# Side-chain swaps in a minibinder against a RES family NAD+ phosphorylase

The starting design is a 77-residue minibinder that lays its β-strands and adjoining loops against the target, a bacterial RES family NAD+ phosphorylase. Nothing here is measured in the laboratory: all structures and effects on binding are computed predictions.

Target sequence: MRLFRISSLEHLDDLTGLGASYQGGGRWNAPGVPALYFAQAASVAMLEMANYLPSPCLVPRNYRLGVFDVDDDIPIDHWTLHEMPDDWRDFPYPKSTQKRGTDWLIHGQAPLLAVPSTVVPGGLENTVLASPSRLGPETIHLRSAEADIFNPRAFSNTEPQDPA

Starting binder: MVEVFRHDGHNITAHRYRNRRGERVAVVQVYDDDDPDDVVQLFFVVIFPDGQVQVHPLDSSDPPRYDPQEIARILLR

Backbone model:
């Protein structure tokens, strides 16, 4: 299967789970719990990043959309939309989702967990959480790193001409 | 509002807004010392009405170089 992630090129292939979500937590992990976040589709990764930005053009030039190949036989757990806590889409991230995801990261058996993405309605597309300790380094490979993640013309008709 | 400053030898930009809850919010970009086009840290800050600060990484994979709480204190001024 393919998974997708956006990060700086320098850390795109860093699968330790010891990045910023380890320090500050994410939607599905408490601080101090190693976790990896992927999207099930490239467009989901793009939307998840754009959700926190005032404009997609603020994505740094050294950032890449990473395409990862994952072994087809890898176990993946799946949580459905109706299983979500009522506050699961809240920001800042709710304790309800952080607690459930942390429990899965520590006590789960599968290396991957598909959960609904907050940026796609109806649970139609997933975020994929990975346990760094259960995800074998030989089961996942960075295939490509795509630059120019957002089309610069998507918003150009509403921006002033930029002499600087 | 965009604010640009230096801190500990790095160029920093902060794109500040108020969200629909009235909270002060910033997207913070920290640039490499040796390459001004490279962002080495990207995070989101929420400043609550009681003065508490919440930091949320926008890129979960990149390790933080700076204490986001220190940068948030500068932004509170």
């Amino acid at each position: 299967m393919r998974l997708f992630r956006i990060s700086s090129l320098e850390h795109l292939d860093d699968l330790t789970g010891l990045g910023a979500s380890y320090q500050g937590g994410g939607r599905w992990n408490a601080p101090g719990v190693p976790a990896l976040y992927f999207a099930q589709a490239a467009s989901v990764a793009m939307l998840e990043m754009a959700n926190y930005l005032p404009s997609p053009c603020l994505v740094p030039r050294n950032y890449r959309l990473g395409v990862f190949d994952v072994d087809d036989d890898i176990p993946i757990d799946h949580w459905t939309l109706h299983e979500m806590p009522d506050d699961w889409r809240d920001f800042p991230y709710p304790k309800s989702t952080q607690k459930r995801g942390t429990d899965w990261l520590i006590h789960g058996q599968a290396p991957l967990l598909a959960v609904p993405s907050t940026v796609v309605p109806g649970g139609l597309e997933n975020t994929v959480l990975a346990s760094p300790s259960r995800l074998g380094p030989e089961t996942i490979h960075l295939r490509s790193a795509e630059a120019d993640i957002f089309n610069p013309r998507a918003f150009s008709n509403t921006e002033p001409q930029d002499p600087a | 509002m965009v604010e640009v400053f230096r801190h500990d030898g790095h160029n920093i930009t902060a794109h500040r807004y108020r969200n629909r809850r009235g909270e002060r919010v910033a997207v913070v970009q920290v640039y490499d010392d040796d390459d001004p086009d490279d962002v080495v840290q990207l995070f989101f800050v929420v400043i609550f009405p009681d003065g508490q600060v919440q930091v949320h990484p926008l890129d979960s994979s990149d390790p933080p170089r700076y204490d986001p709480q220190e940068i948030a204190r500068i932004l509170l001024r």

The binder's strands meet a largely nonpolar target patch around Tyr52, Leu53, Pro60 and Tyr63, and a target loop bearing Phe91, Pro92 and Tyr93. The binder loop from Asp59 to Pro64 adds hydrogen bonds around the target's Ser8 and Ala20. Each variant makes one swap in the parent sequence, meaning the best design so far, and is compared with it.

## 1. p.Asp37Tyr

Binder Asp37, in a loop, only grazes the target's Arg61 and Asn62. What does tyrosine do here?

Prediction: The variant ranks about level with the parent sequence and is not kept. Tyr37 rests against target Arg61, and binder Ser61 gains a hydrogen bond to target Ser7, without evident benefit.

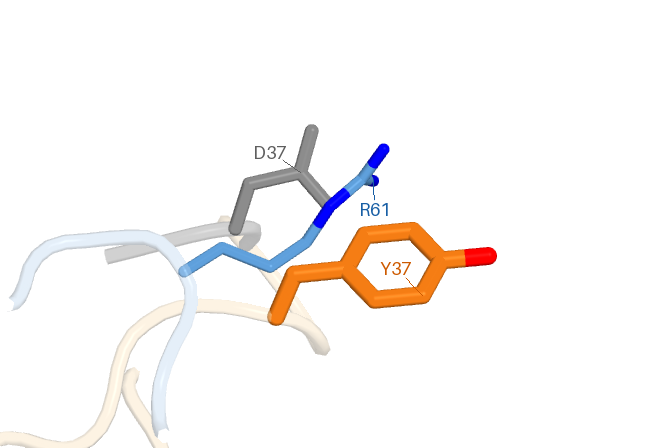
The p.Asp37Tyr swap beside target Arg61, with the old side chain gray, the new one orange and the target blue. In every panel, a dashed line is a polar contact in that particular model; a bond that most other predictions lack is treated as absent in the text.

## 2. p.Leu58Asp

The binder's Leu58, in a loop, leans on target Tyr52. How does aspartate compare?

Prediction: It ranks worse and is dropped. No reliable pose emerges, so its contacts are unknown. Placing a charge against a nonpolar surface is plausibly costly.

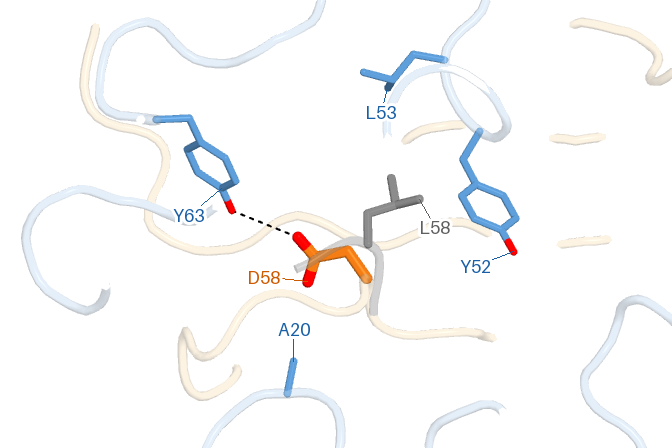
The p.Leu58Asp swap with target Ala20, Tyr52, Leu53 and Tyr63.

## 3. p.Tyr17Val

On the binder's second strand, Tyr17 lies against target Pro54. What if it becomes valine?

Prediction: The swap is predicted to diminish binding and is discarded. The pose is too uncertain to read, but aromatic rings stack well on proline, and valine may be too short to substitute.

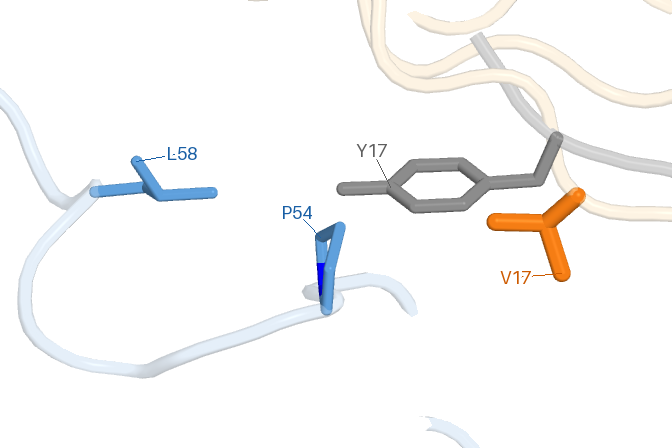
The p.Tyr17Val swap near target Pro54 and Leu58.

## 4. p.Gln54Phe

Gln54, on the binder's fifth strand, touches target Pro92. What follows from putting phenylalanine there?

Prediction: This variant comes out far ahead and becomes the parent sequence. Phe54 contacts the target's Phe91 and Tyr93 as well as Pro92, and this ring-rich loop likely suits an aromatic partner better than a polar amide. Elsewhere, binder Asp37 forms a salt bridge with target Arg61, while binder Asp38 leaves target Asn62.

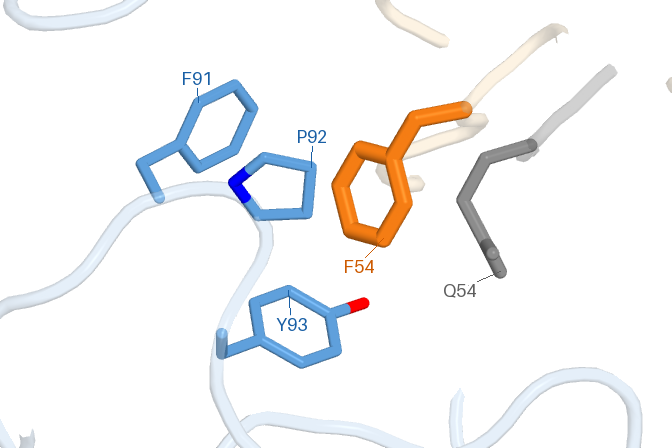
The p.Gln54Phe swap with target Phe91, Pro92 and Tyr93.

## 5. p.Leu58Tyr

How does tyrosine fare in place of binder Leu58, the loop residue against target Tyr52?

Prediction: It is far inferior by the score, so leucine stays. The ring meets target Met49 and Tyr63 instead of Tyr52. Binder Phe44 loses target Phe91, and binder Ser60 and Asp62 lose hydrogen bonds to target Ser21 and Ser7, respectively. The added bulk seems to unsettle its neighbors.

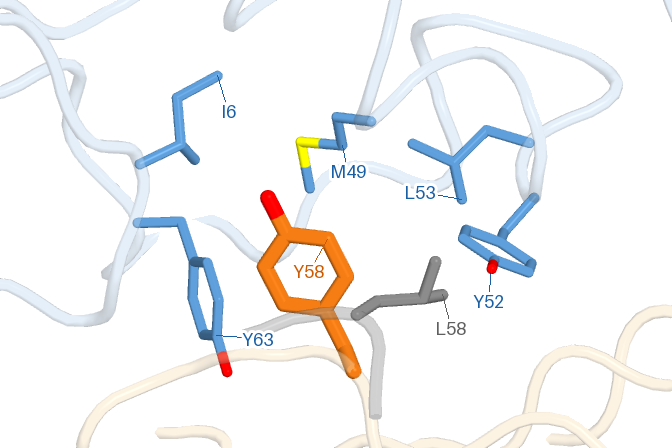
The p.Leu58Tyr swap among target Met49, Tyr52, Leu53 and Tyr63.

## 6. p.Phe48Trp

Phe48, on the binder's fourth strand, sits against target Pro92. What does tryptophan change?

Prediction: The ranking is essentially unchanged, and phenylalanine remains. Binder Ser61 gains a hydrogen bond to target Arg5, but Trp48 still meets only Pro92, so its extra surface apparently goes unused.

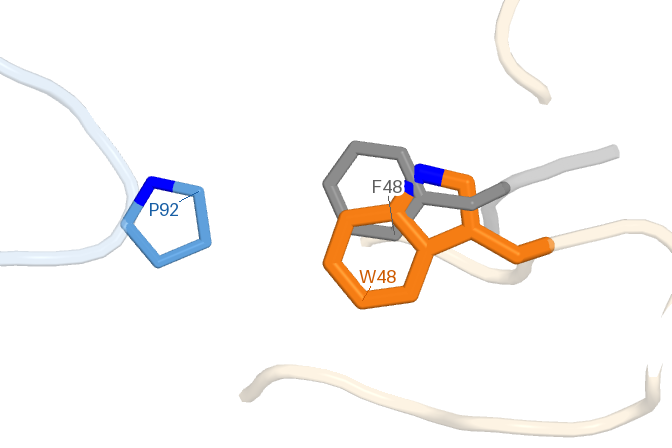
The p.Phe48Trp swap beside target Pro92.

## 7. p.Leu42Arg

Binder Leu42, also on the fourth strand, contacts target Pro60 and Tyr63. What happens with arginine?

Prediction: The variant ranks far worse and is set aside. Arg42 keeps only Tyr63, and the binder shifts, separating its Phe54 from target Tyr93, His56 from target Phe91 and Tyr17 from target Pro54. This nonpolar patch probably cannot compensate a buried charge.

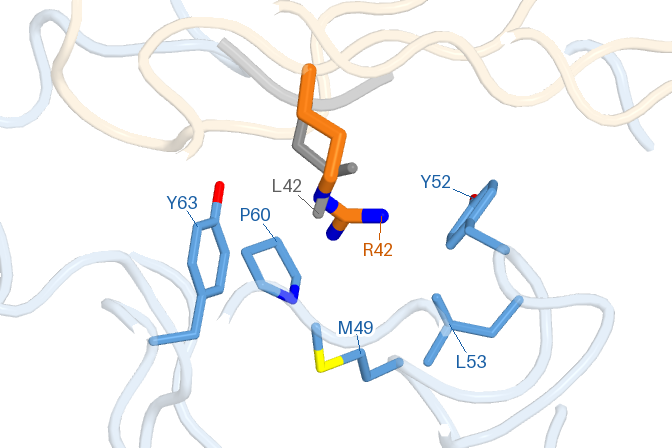
The p.Leu42Arg swap with target Met49, Leu53, Pro60 and Tyr63.

## 8. p.Pro57Ser

Pro57 ends the binder's fifth strand, touching target Ala20. What is the effect of serine?

Prediction: Serine comes out behind and is not adopted. It retains Ala20 and hydrogen-bonds to target Gln23, but the binder moves. Its Asp59 gains hydrogen bonds, while its Phe54 and His56 lose target Tyr93 and Phe91, respectively. Proline's rigidity may keep the strand aligned.

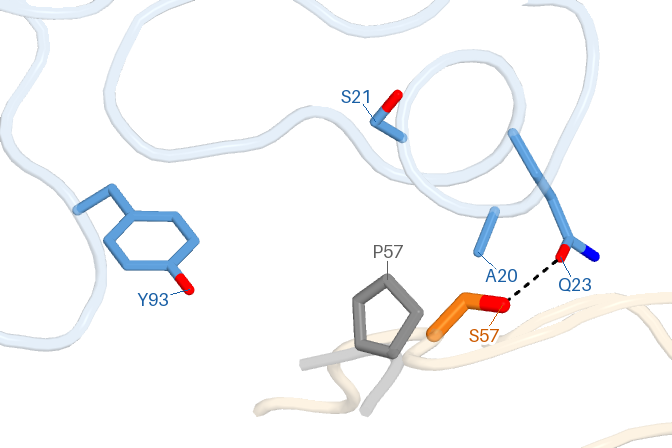
The p.Pro57Ser swap near target Ala20, Ser21, Gln23 and Tyr93.

## 9. p.His56Trp

On the fifth strand, binder His56 nestles among target Tyr52, Phe91 and Tyr93. How does tryptophan compare?

Prediction: It is predicted to diminish binding greatly, and histidine stays. Trp56 holds only Tyr93 in a shifted pose. Binder Phe54 loses that same target residue, and binder Ser60 loses its backbone hydrogen bond with target Ala20. The larger ring likely does not fit.

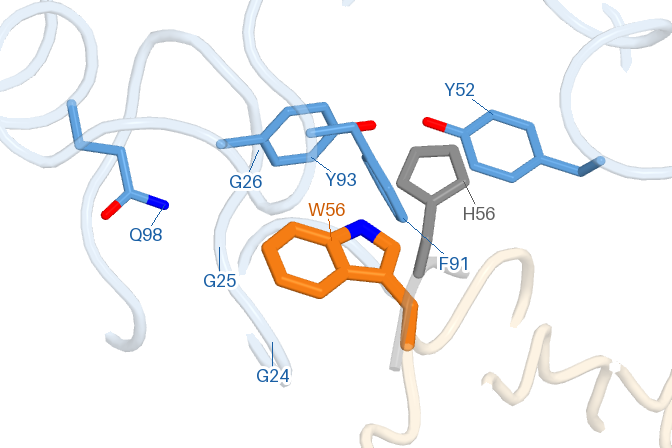
The p.His56Trp swap with target Gly24 to Gly26, Tyr52, Phe91 and Tyr93.

## 10. p.Pro57Ala

What if binder Pro57, at the strand's end against target Ala20, becomes alanine?

Prediction: The variant is inferior by the score and is dropped. Ala57 still touches Ala20, yet the binder shifts, and its Phe54 and His56 lose the same contacts as with serine. Since polar and nonpolar replacements behave alike, losing proline's backbone constraint is the likely cause.

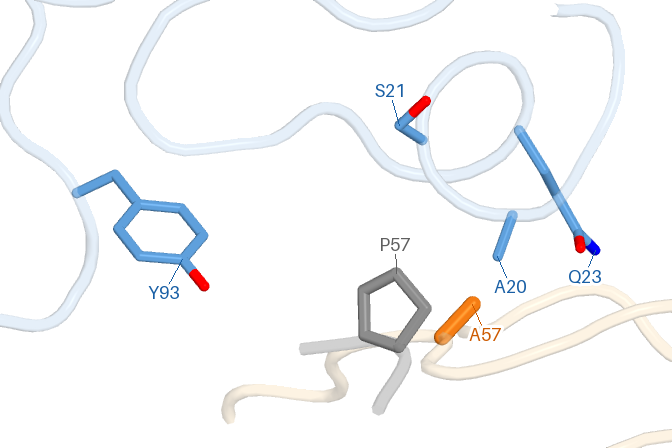
The p.Pro57Ala swap near target Ala20, Ser21, Gln23 and Tyr93.

## 11. p.Val27Ile

Val27, on the binder's third strand, meets target Leu53. What does isoleucine, one carbon larger, do?

Prediction: It ranks worse, so valine is retained. The Leu53 contact survives, but the pose changes: binder Val46 and His56 lose target Phe91, and binder Phe54 loses target Tyr93. Space here may be tight.

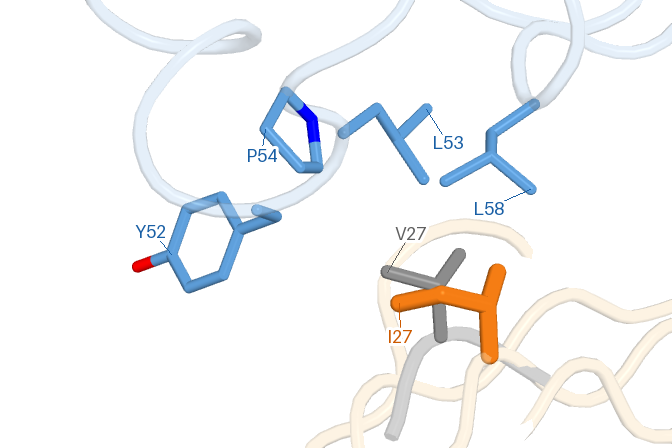
The p.Val27Ile swap with target Tyr52, Leu53, Pro54 and Leu58.

## 12. p.Phe54Val

From the fifth strand, binder Phe54 spans target Phe91, Pro92 and Tyr93. How does valine fare?

Prediction: Valine comes out behind the parent sequence, which stands. It keeps Phe91 and Pro92 but misses Tyr93, and binder His56 loses target Tyr52. A small nonpolar side chain seems to replace the ring only partly.

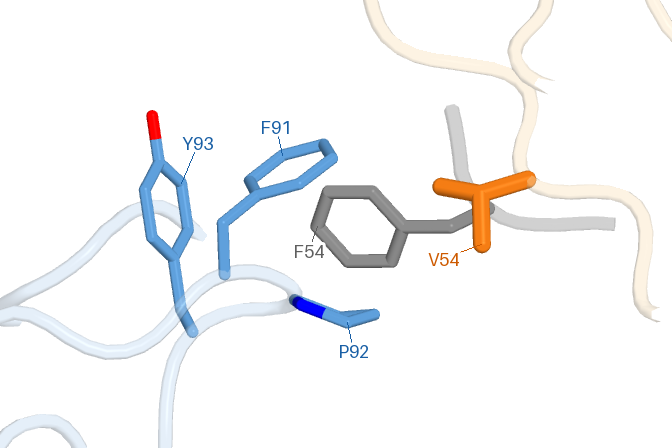
The p.Phe54Val swap beside target Phe91, Pro92 and Tyr93.

## 13. p.Phe54Ser

And if binder Phe54, against those same target residues, becomes serine?

Prediction: This variant ranks far worse and is discarded. Ser54 reaches only target Phe91, and binder Asp62 loses its hydrogen bond to target Ser7. Serine lacks both reach and nonpolar surface, which probably explains the larger setback than with valine.

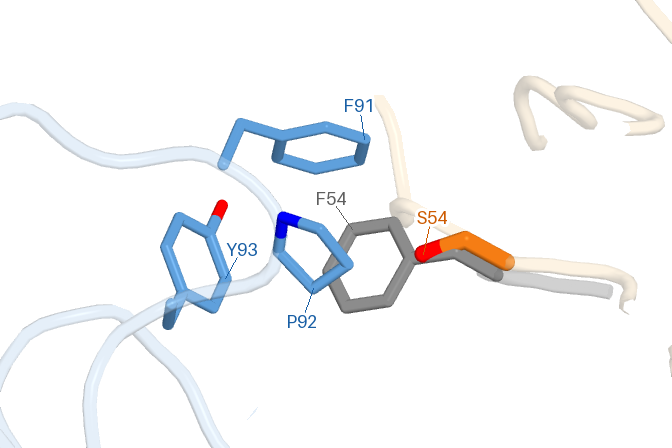
The p.Phe54Ser swap beside target Phe91, Pro92 and Tyr93.

## 14. p.Tyr17Phe

Binder Tyr17, on the second strand, rests on target Pro54. What comes of removing its hydroxyl?

Prediction: Phenylalanine is superior by the score and joins the parent sequence. The ring stays on Pro54, consistent with valine's poorer showing. Farther off, binder Ser61 switches its hydrogen bond from target Ser7 to Arg5, binder Asp38 regains target Asn62, and binder Asp37 loses its packing against target Arg61. These contacts do not clearly explain the gain.

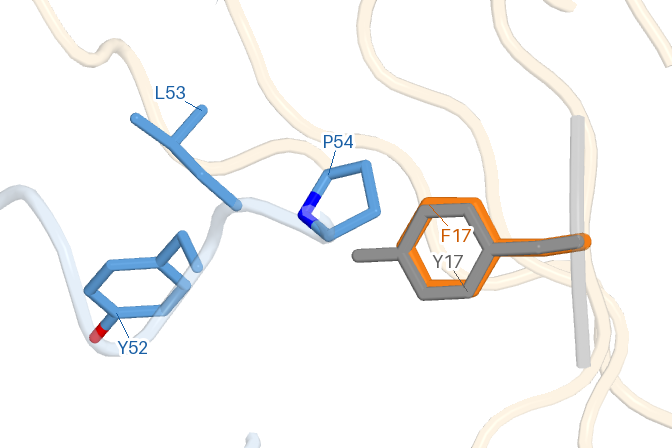
The p.Tyr17Phe swap with target Tyr52, Leu53 and Pro54.

## 15. p.Leu42Phe

What does phenylalanine do in place of binder Leu42, which faces target Pro60 and Tyr63 from the fourth strand?

Prediction: The swap is predicted to boost binding and is carried forward. Phe42 keeps both partners and adds the target's Met49, Leu53, Leu58 and Val59, though binder Asp38 leaves target Asn62. The ring likely fills a hydrophobic hollow that leucine underfills and arginine suits poorly.

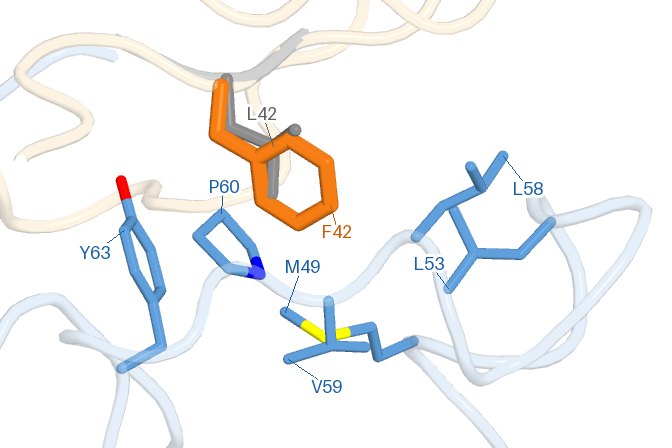
The p.Leu42Phe swap among target Met49, Leu53, Leu58, Val59, Pro60 and Tyr63.

## 16. p.Arg21Lys

Arg21, in a binder loop, hydrogen-bonds to the backbone of target Phe91. How does lysine compare?

Prediction: The two come out about even, and arginine stays. Lys21 makes no lasting contact with the target, which suggests that the hydrogen bond contributes little.

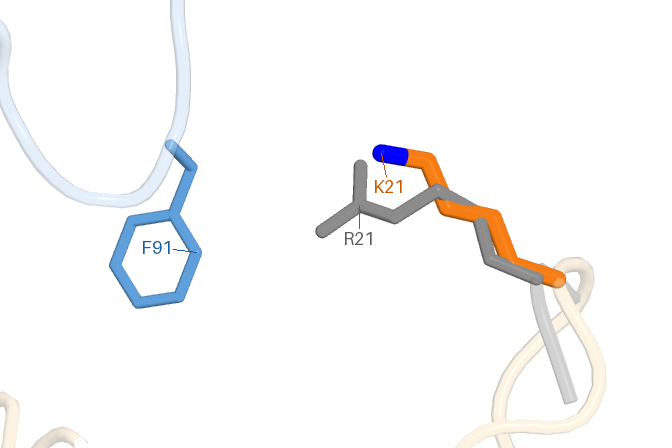
The p.Arg21Lys swap near target Phe91.

## 17. p.Pro64Tyr

Binder Pro64, in a loop, touches target Ala20 and Gln23. What happens with tyrosine?

Prediction: The variant ranks better and becomes the parent sequence. Tyr64 keeps both contacts and adds a backbone hydrogen bond to target Gln23, possibly because it has the amide hydrogen that proline lacks. Binder Asp59 also bonds to the backbone of target Ser8, while binder Val39 loses target Tyr63 and binder Ser60 loses a hydrogen bond to target Ser21.

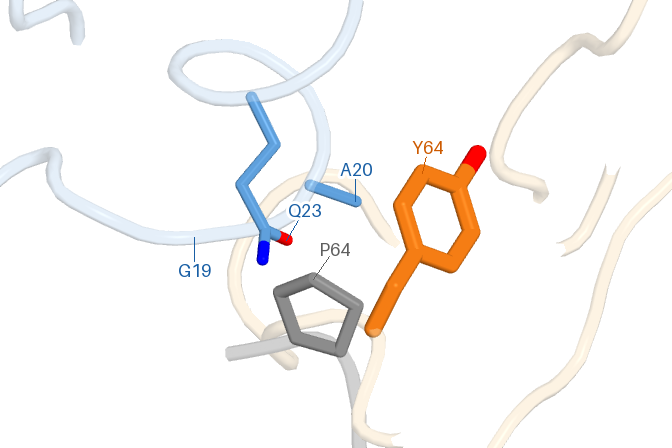
The p.Pro64Tyr swap with target Gly19, Ala20 and Gln23.

## Which design ranks best overall?

The best design combines p.Tyr17Phe, p.Leu42Phe, p.Gln54Phe and p.Pro64Tyr. It ranks far better than the start, and its interface is predicted with confidence.

Final binder: MVEVFRHDGHNITAHRFRNRRGERVAVVQVYDDDDPDDVVQFFFVVIFPDGQVFVHPLDSSDPYRYDPQEIARILLR

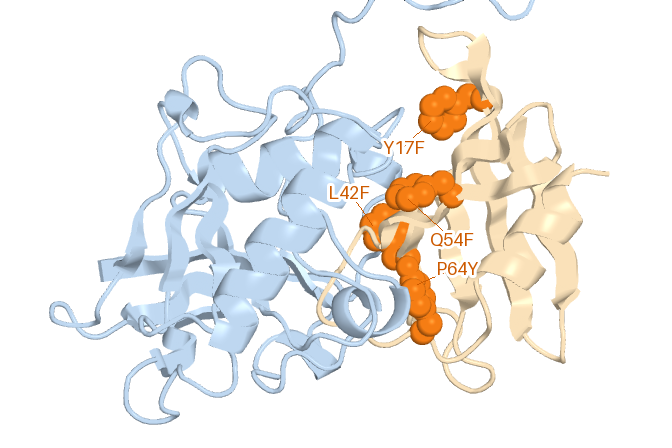
The whole final complex, with the target pale blue, the binder pale orange and side chains that differ from the start as orange spheres.

## What does this target want from a binder?

The predictions favor phenylalanine at binder position 54, against the target's Phe91 to Tyr93 loop, where the largest single gain arises. They also favor it at binder position 42, in the nonpolar patch around target Pro60 and Tyr63, and at 17, over target Pro54. Tyrosine is preferred to proline at binder position 64, in the loop whose Asp59, Ser60 and Asp62 supply hydrogen bonds around target Ser8 and Ala20.

Elsewhere, the predictions favor keeping the binder's Val27, His56, Pro57 and Leu58. They argue against extra bulk at binder positions 27, 56 and 58, charge at 42 and 58, small side chains at 17 and 54, and loss of proline at 57. The swaps tried at 21, 37 and 48 make little difference. Every swap seen to shift the pose pulls binder Phe54 off target Tyr93 and ranks worse, even where new hydrogen bonds form, so the predictions favor adding contact while preserving the fit against that aromatic loop.